Reshaping a nanobody against a Xanthomonadales DUF2917 domain-containing protein

The starting design was a 119-residue nanobody that set all three CDR loops against strands and neighbouring loops of its target, a DUF2917 domain-containing protein from Xanthomonadales.

Target sequence, possibly a single domain: MGLSDAPIASRAKGTISGWEPGTEFSLENGQVWKVLKGKLRLDSPRESPEIRVVPGIAGRWFLEVDPELPKARVYRID

Starting nanobody: QVQLQESGGGLVQSGGSLRLSCAASRNTFILTWMGWYRQAPGNQRELVASITDRGSTKYVDSVKGRFTISRDIAENTVYLQMNSLNPEDTAVYYCKGNFIGYDDWASYWGKGTQVTVSS

The two are predicted to dock like this:
Amino acid sequence: MGLSDAPIASRAKGTISGWEPGTEFSLENGQVWKVLKGKLRLDSPRESPEIRVVPGIAGRWFLEVDPELPKARVYRID
Amino acid sequence: QVQLQESGGGLVQSGGSLRLSCAASRNTFILTWMGWYRQAPGNQRELVASITDRGSTKYVDSVKGRFTISRDIAENTVYLQMNSLNPEDTAVYYCKGNFIGYDDWASYWGKGTQVTVSS
Repeated sequence: MGLSDAPIASRAKGTISGWEPGTEFSLENGQVWKVLKGKLRLDSPRESPEIRVVPGIAGRWFLEVDPELPKARVYRID
Repeated sequence: QVQLQESGGGLVQSGGSLRLSCAASRNTFILTWMGWYRQAPGNQRELVASITDRGSTKYVDSVKGRFTISRDIAENTVYLQMNSLNPEDTAVYYCKGNFIGYDDWASYWGKGTQVTVSS
């Protein structure tokens, strides 16, 4: 049970138009997250959006560009 | 699996009020977002109001000032207070929840509750 289980909030660098496995999200906080699972094409590109990386069960992580939309399963690569 | 159960629908006269509830079954999934949708006969289902795990809310313009979404984290329940109802609000109301589960995220829908506003 770790105190680091809180969501990580940051702006993403650049424009997000969607994602697929292999997509890398570079965050302004210096973290880089890579998509393991999930694919989505956004109806409108999001420029430098505020995003969250939310801890899931059993050490899994999910990146949330918009809380209403599907999430990406991600892992940290930096 | 998460099950969502709506309640609180019914028949009400124009100008009246109803309070809808959407209770999520006990689960280990992480709720990130909940929304109320409605669907009248012949129309597409539309988002009416939503609330995030951080408490941020959104409303469709036609209900702003009349409807209020809220949540009770301890009871794992989301509410929609509907005031100043008019016949155009008549629809089946559905709740939807977005959860982070064991292997992936998932969305679940309730079965719906009928709201009928008579003139």

Numbering runs sequentially along each chain, without an antibody scheme, and residues are the binder's unless labelled as the target's. In CDR1, Ile30, Thr32 and Trp33 lay against target Gly56, Lys71 and the Pro67–Glu68 pair, respectively. In CDR2, Asp53 and Arg54 both met target Arg52. CDR3 rested Ile100, Tyr102 and Trp105 on the surface, while Asp103 and Asp104 paired with target Arg60 and Lys37. All structures and outcomes here are computed predictions, unverified by measurement.

1. The first round tried Asp53Gly, at an aspartate salt-bridged to target Arg52. The binding prediction was a large loss against the starting design. No reliable pose emerged, plausibly because glycine removed the charge pair and loosened CDR2.

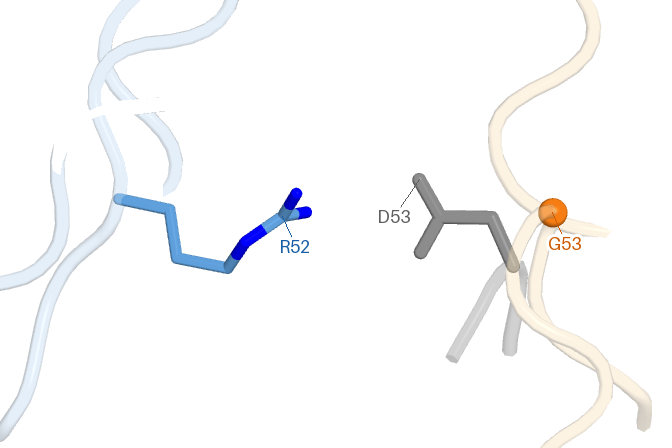
Asp53Gly beside target Arg52, with the old side chain in gray, the new residue in orange and the target in blue. Dashes in these pictures mark polar contacts in a single prediction; the discussion ignores those that don't recur across predictions.

2. Arg54Glu came with Ala106Phe. Arg54 had pressed its positive charge close to target Arg52, while Ala106 in CDR3 had no consistent partner. Adding the pair was expected to tighten binding, and this became the running best. Glu54 still lay against target Arg52 and now formed a salt bridge with it; Phe106 made no lasting contact. Turning repulsion into attraction was the likely benefit, though neither swap was tested alone.

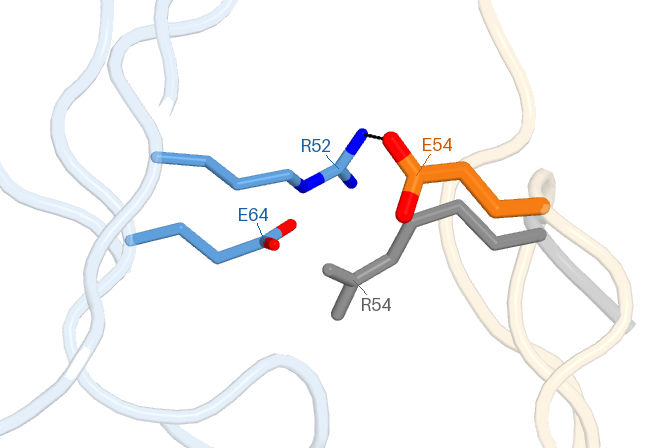
Arg54Glu with target Arg52 and Glu64.

3. Thr32Val replaced a threonine that, in the running best, leaned on target Lys71 and hydrogen-bonded to it. Modelled binding worsened sharply. Val32 only grazed target Arg52, Val54, Glu64 and Lys71, and Ile100 lost its contact with that lysine. Valine has nearly threonine's shape, which pointed to the missing hydroxyl.

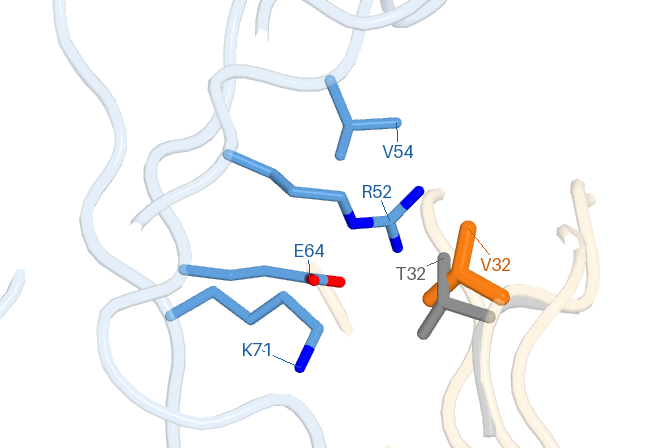
Thr32Val among target Arg52, Val54, Glu64 and Lys71.

4. Thr32Ile changed the same partner of target Lys71. This variant was predicted to associate far less readily than the running best. It could not be placed with confidence, suggesting that extra hydrophobic bulk was no substitute for the hydrogen bond.

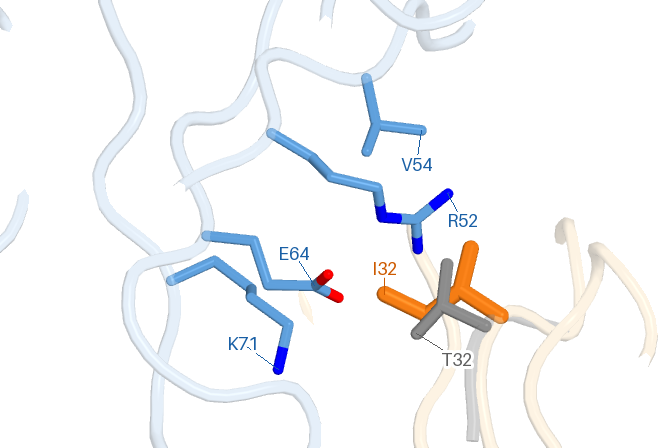
Thr32Ile among target Arg52, Val54, Glu64 and Lys71.

5. Gly101Trp and Asp104Thr altered CDR3, where the glycine brushed target Ile57 and the aspartate lay against target Lys37 in a salt bridge. The computed verdict was a large loss. Trp101 settled on target Ile57, Thr104 skimmed target Phe62, and Asp103 took over the bridge. However, backbone hydrogen bonds from Tyr102 to target Arg60 and from Asp103 to target Arg73 disappeared, so either swap may have distorted the loop.

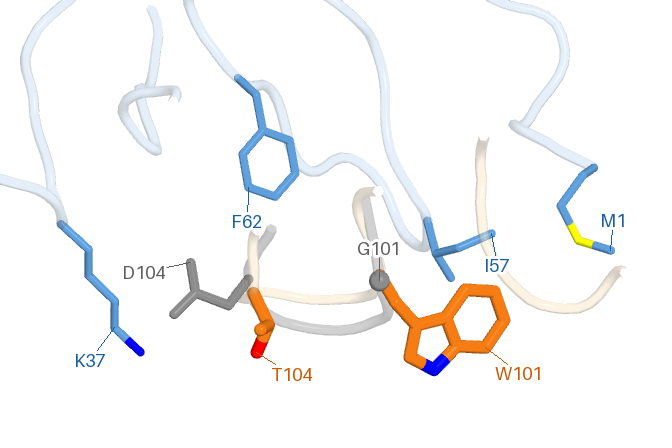
Gly101Trp and Asp104Thr with target Lys37, Ile57 and Phe62.

6. Thr32Ala shortened the side chain that hydrogen-bonded to target Lys71. The swap was expected to make binding much weaker, and no dependable pose was found. Smaller, similar-sized and larger nonpolar replacements had now all fared badly, again implicating the hydroxyl.

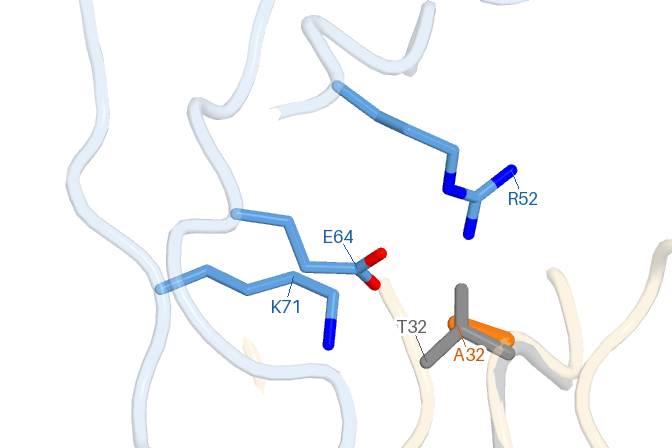
Thr32Ala with target Arg52, Glu64 and Lys71.

7. This round combined Ile30Leu, Lys96Val and Asp103Gln. Ile30 had rested on target Gly56, Lys96 in CDR3 had grazed target Glu68, and Asp103 had a salt bridge to target Arg60 and a backbone hydrogen bond to target Arg73. Predicted binding fell steeply, leaving no trustworthy pose. Neutralising Asp103 beside those arginines was a plausible cause, but the three effects could not be separated.

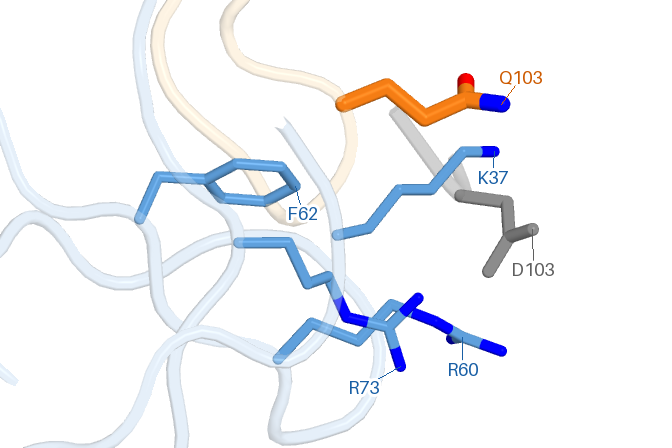
Asp103Gln overlaid on the earlier design's pose, near target Lys37, Arg60, Phe62 and Arg73.

8. Trp33Lys exchanged the ring lying on target Pro67 and Glu68 for a flexible, positive chain. The variant was modelled as associating much less readily than the running best, with no convincing placement. Lysine might have paired with the glutamate, but a flat aromatic face against the proline probably mattered more.

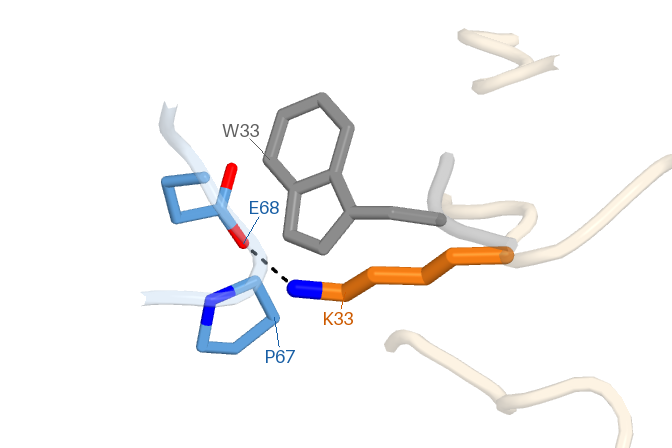
Trp33Lys beside target Pro67 and Glu68.

9. Asp53Asn and Ile100Ala changed, respectively, a salt-bridge partner of target Arg52 and a side chain nestled against target Val54, Phe62 and Lys71. The prediction was a heavy loss of binding, and the pose was uncertain. Asparagine gave up the charge and alanine most of the hydrophobic surface; either could have been responsible.

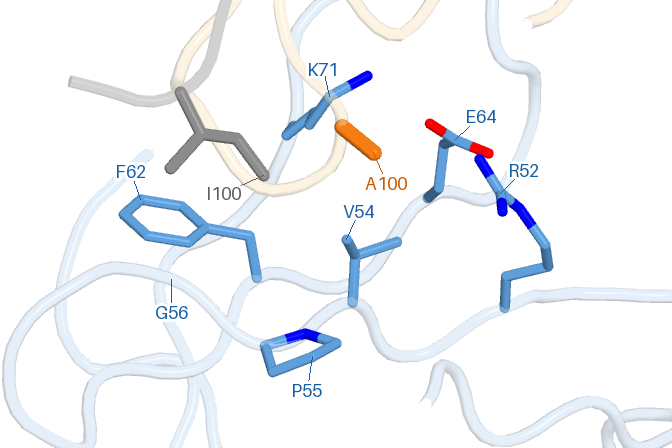
Ile100Ala overlaid on the earlier design's pose, near target Val54, Phe62 and Lys71.

10. Leu31Pro, Trp33Tyr and Glu54Arg came together. Leu31 in CDR1 had no regular contact, Trp33 covered target Pro67 and Glu68, and Glu54 paired with target Arg52. The set was expected to weaken binding. Tyr33 kept both contacts and Pro31 gained none, but Arg54 again put like charges together, and Ile100 came off target Lys71. Renewed repulsion fitted round 2, although the other swaps may have contributed.

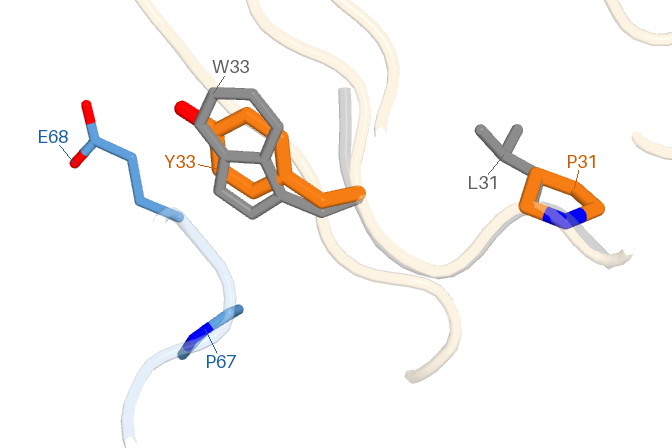
Trp33Tyr and Leu31Pro with target Pro67 and Glu68.

11. Asp53Tyr put an aromatic ring in place of an acid paired with target Arg52. Computed binding deteriorated greatly. Tyr53 lay on target Leu3 instead, Ile30 moved from target Gly56 to Gly2, and Thr32 left target Lys71 for Arg52 and Val54. The rearrangement suggested that Asp53 helped hold the neighbouring CDR1 in position on the target.

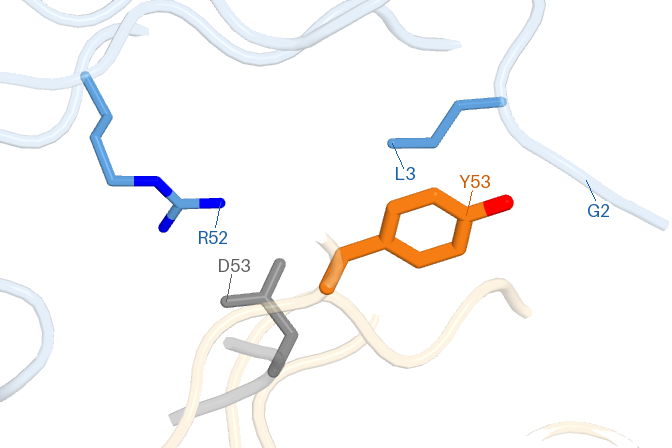
Asp53Tyr with target Gly2, Leu3 and Arg52.

12. Ile30Leu and Asp104Val replaced the residues resting on target Gly56 and salt-bridged to target Lys37. The modelled result was a large loss. Leu30 kept its contact, Val104 hardly reached target Phe62, and Asp103 again picked up the bridge. Backbone-mediated hydrogen bonds linking Asp103 to target Arg73 and Trp105 to target Lys71 were lost. As in round 5, a beta-branched residue at 104 may have strained CDR3, though neither round isolated it.

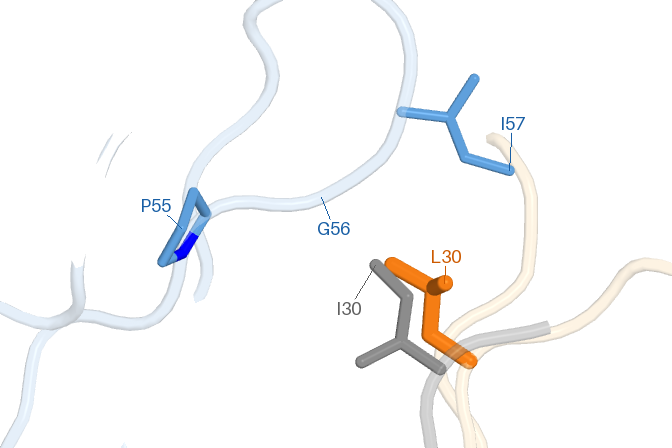
Ile30Leu beside target Pro55, Gly56 and Ile57.

13. Ile100Asp and Tyr102Arg introduced two charges. Ile100 had touched target Val54, Phe62 and Lys71, while Tyr102 lay along target Ile57 and Arg60, with a backbone hydrogen bond to the latter. These swaps were predicted to make binding far weaker, and no credible pose remained. Burying a carboxylate among hydrophobic groups and setting arginine beside arginine were both likely penalties.

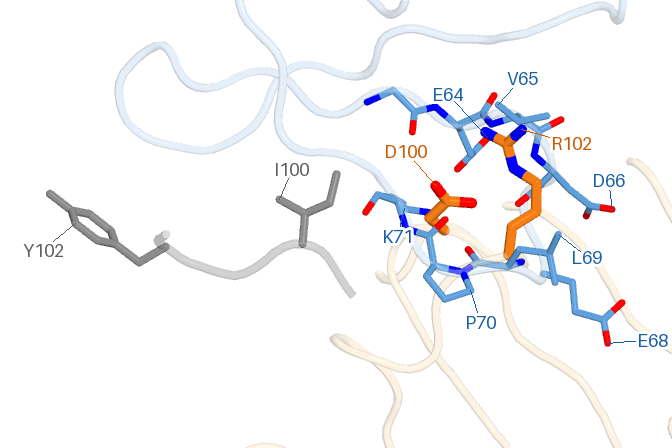
Ile100Asp and Tyr102Arg overlaid on the earlier design's pose, with target residues including Glu64, Glu68 and Lys71.

14. Phe99Tyr added a hydroxyl to a CDR3 residue with no persistent target contact. Predicted binding improved, and the swap joined the running best. Tyr99 found no steady partner either, and Ile30 slipped off target Gly56, so the contacts did not explain the gain.

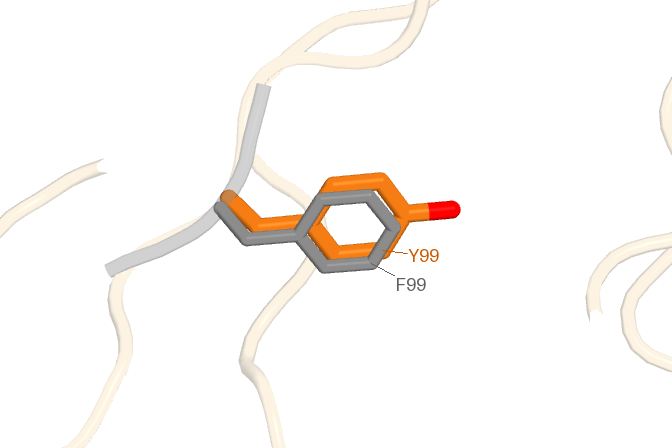
Phe99Tyr, with no target residue close enough to draw.

15. Asp53Tyr, Ile100Thr and Gly101Met were combined. Asp53 had bridged to target Arg52, Ile100 sat against target Val54, Phe62 and Lys71, and Gly101 just reached target Ile57. The variant was expected to associate far less readily than the running best, and its placement was unresolved. Asp53Tyr had already been damaging alone, so little could be concluded about its companions.

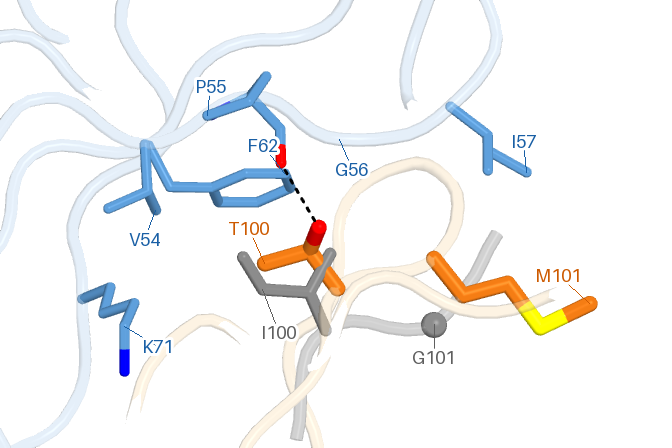
Ile100Thr and Gly101Met near target Val54, Ile57, Phe62 and Lys71.

16. Trp33Gln and Gly101Leu changed the ring on target Pro67 and Glu68 and the glycine skimming target Ile57. The binding prediction was a large loss, without a reliable pose. Removing the ring echoed round 8, but leucine may also have disturbed a backbone shape that suited glycine.

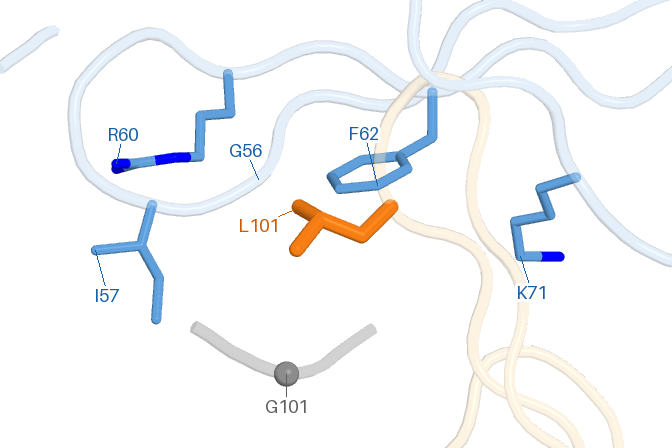
Gly101Leu overlaid on the earlier design's pose, near target Gly56, Ile57, Arg60 and Phe62.

17. Leu31Val, Trp33Phe and Asp104Asn went in together. Leu31 had no stable partner, Trp33 lay on target Pro67 and Glu68, and Asp104 bridged to target Lys37. Adding them was expected to tighten binding, and all three entered the running best. Val31 made no lasting contact, Phe33 preserved the ring's contacts, and Asn104 only brushed target Lys37 and Phe62. Trp105 lost its hydrogen bond to target Lys71, but Ile30 regained target Gly56, framework Tyr37 met target Glu68, and Lys96 hydrogen-bonded to that glutamate's backbone. The smaller ring may have let this target loop approach, though no single swap could be credited. The salt bridge from position 104 appeared dispensable.

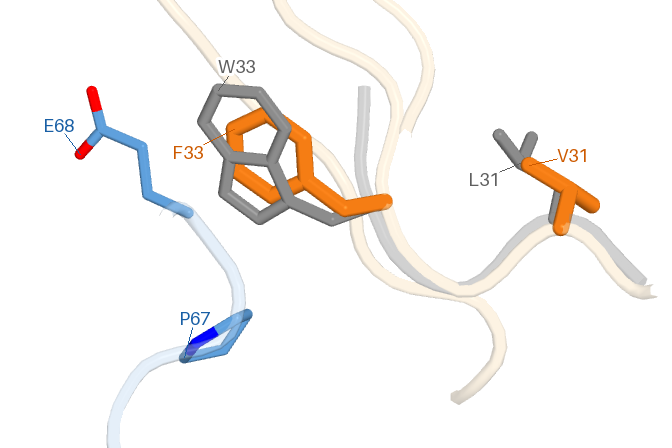
Trp33Phe and Leu31Val with target Pro67 and Glu68.

18. Phe29Leu trimmed a CDR1 residue that had no sustained target contact. The variant was predicted to associate more readily than the running best and replaced it. Leu29 likewise lacked a partner, while Asp103 gained a backbone hydrogen bond to target Lys37. Any benefit was presumably indirect, perhaps through loop packing.

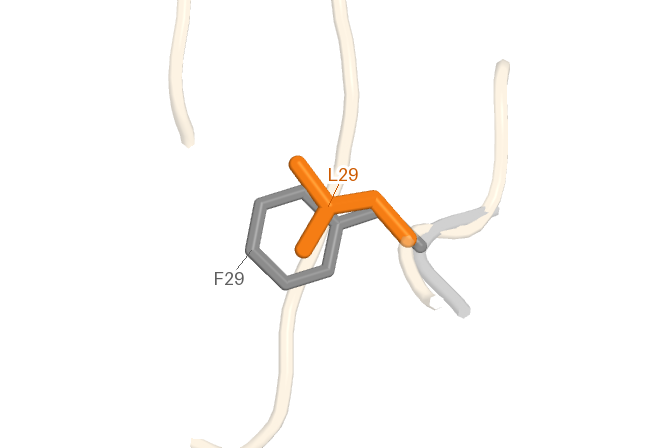
Phe29Leu, with no target residue near enough to show.

The overall best was the round 18 design, carrying Phe29Leu, Leu31Val, Trp33Phe, Arg54Glu, Phe99Tyr, Asp104Asn and Ala106Phe. Its predicted binding was far better than the start's, and its interface was modelled with confidence.

Final nanobody: QVQLQESGGGLVQSGGSLRLSCAASRNTLIVTFMGWYRQAPGNQRELVASITDEGSTKYVDSVKGRFTISRDIAENTVYLQMNSLNPEDTAVYYCKGNYIGYDNWFSYWGKGTQVTVSS

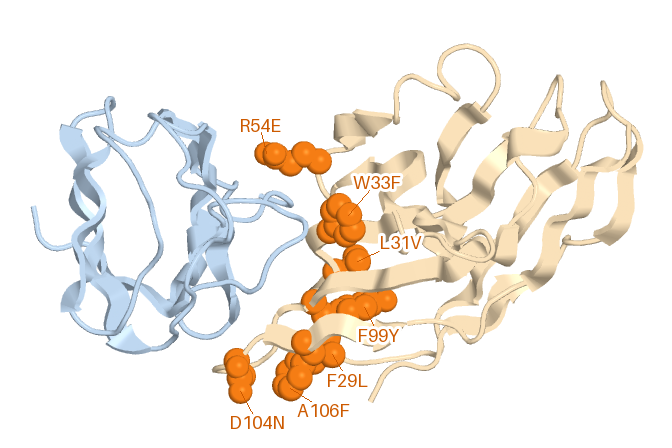
The whole final complex, with the target pale blue, the binder pale orange and side chains that differ from the start as orange spheres.

For this target, the predictions favored acids facing its basic residues: Asp53 and Glu54 at target Arg52, and Asp103 among target Lys37, Arg60 and Arg73. They favored Thr32's hydroxyl at target Lys71 and an aromatic ring at 33 over target Pro67 and Glu68, supported by hydrogen bonds from Tyr37, Lys96 and Asn98. Hydrophobic and aromatic CDR3 side chains supplied much of the packing, with Ile100 on target Phe62 and Lys71, Tyr102 on target Ile57 and Arg60, and Trp105, never varied, across target Lys37, Gly38, Phe62 and Pro70 through Arg73.

The clearest things to avoid were nonpolar residues at 32, lysine at 33 and loss of the acid at 53. On the weaker evidence of combined swaps, the predictions also disfavored arginine at 54, small or polar residues at 100, bulk at 101 and beta-branching at 104.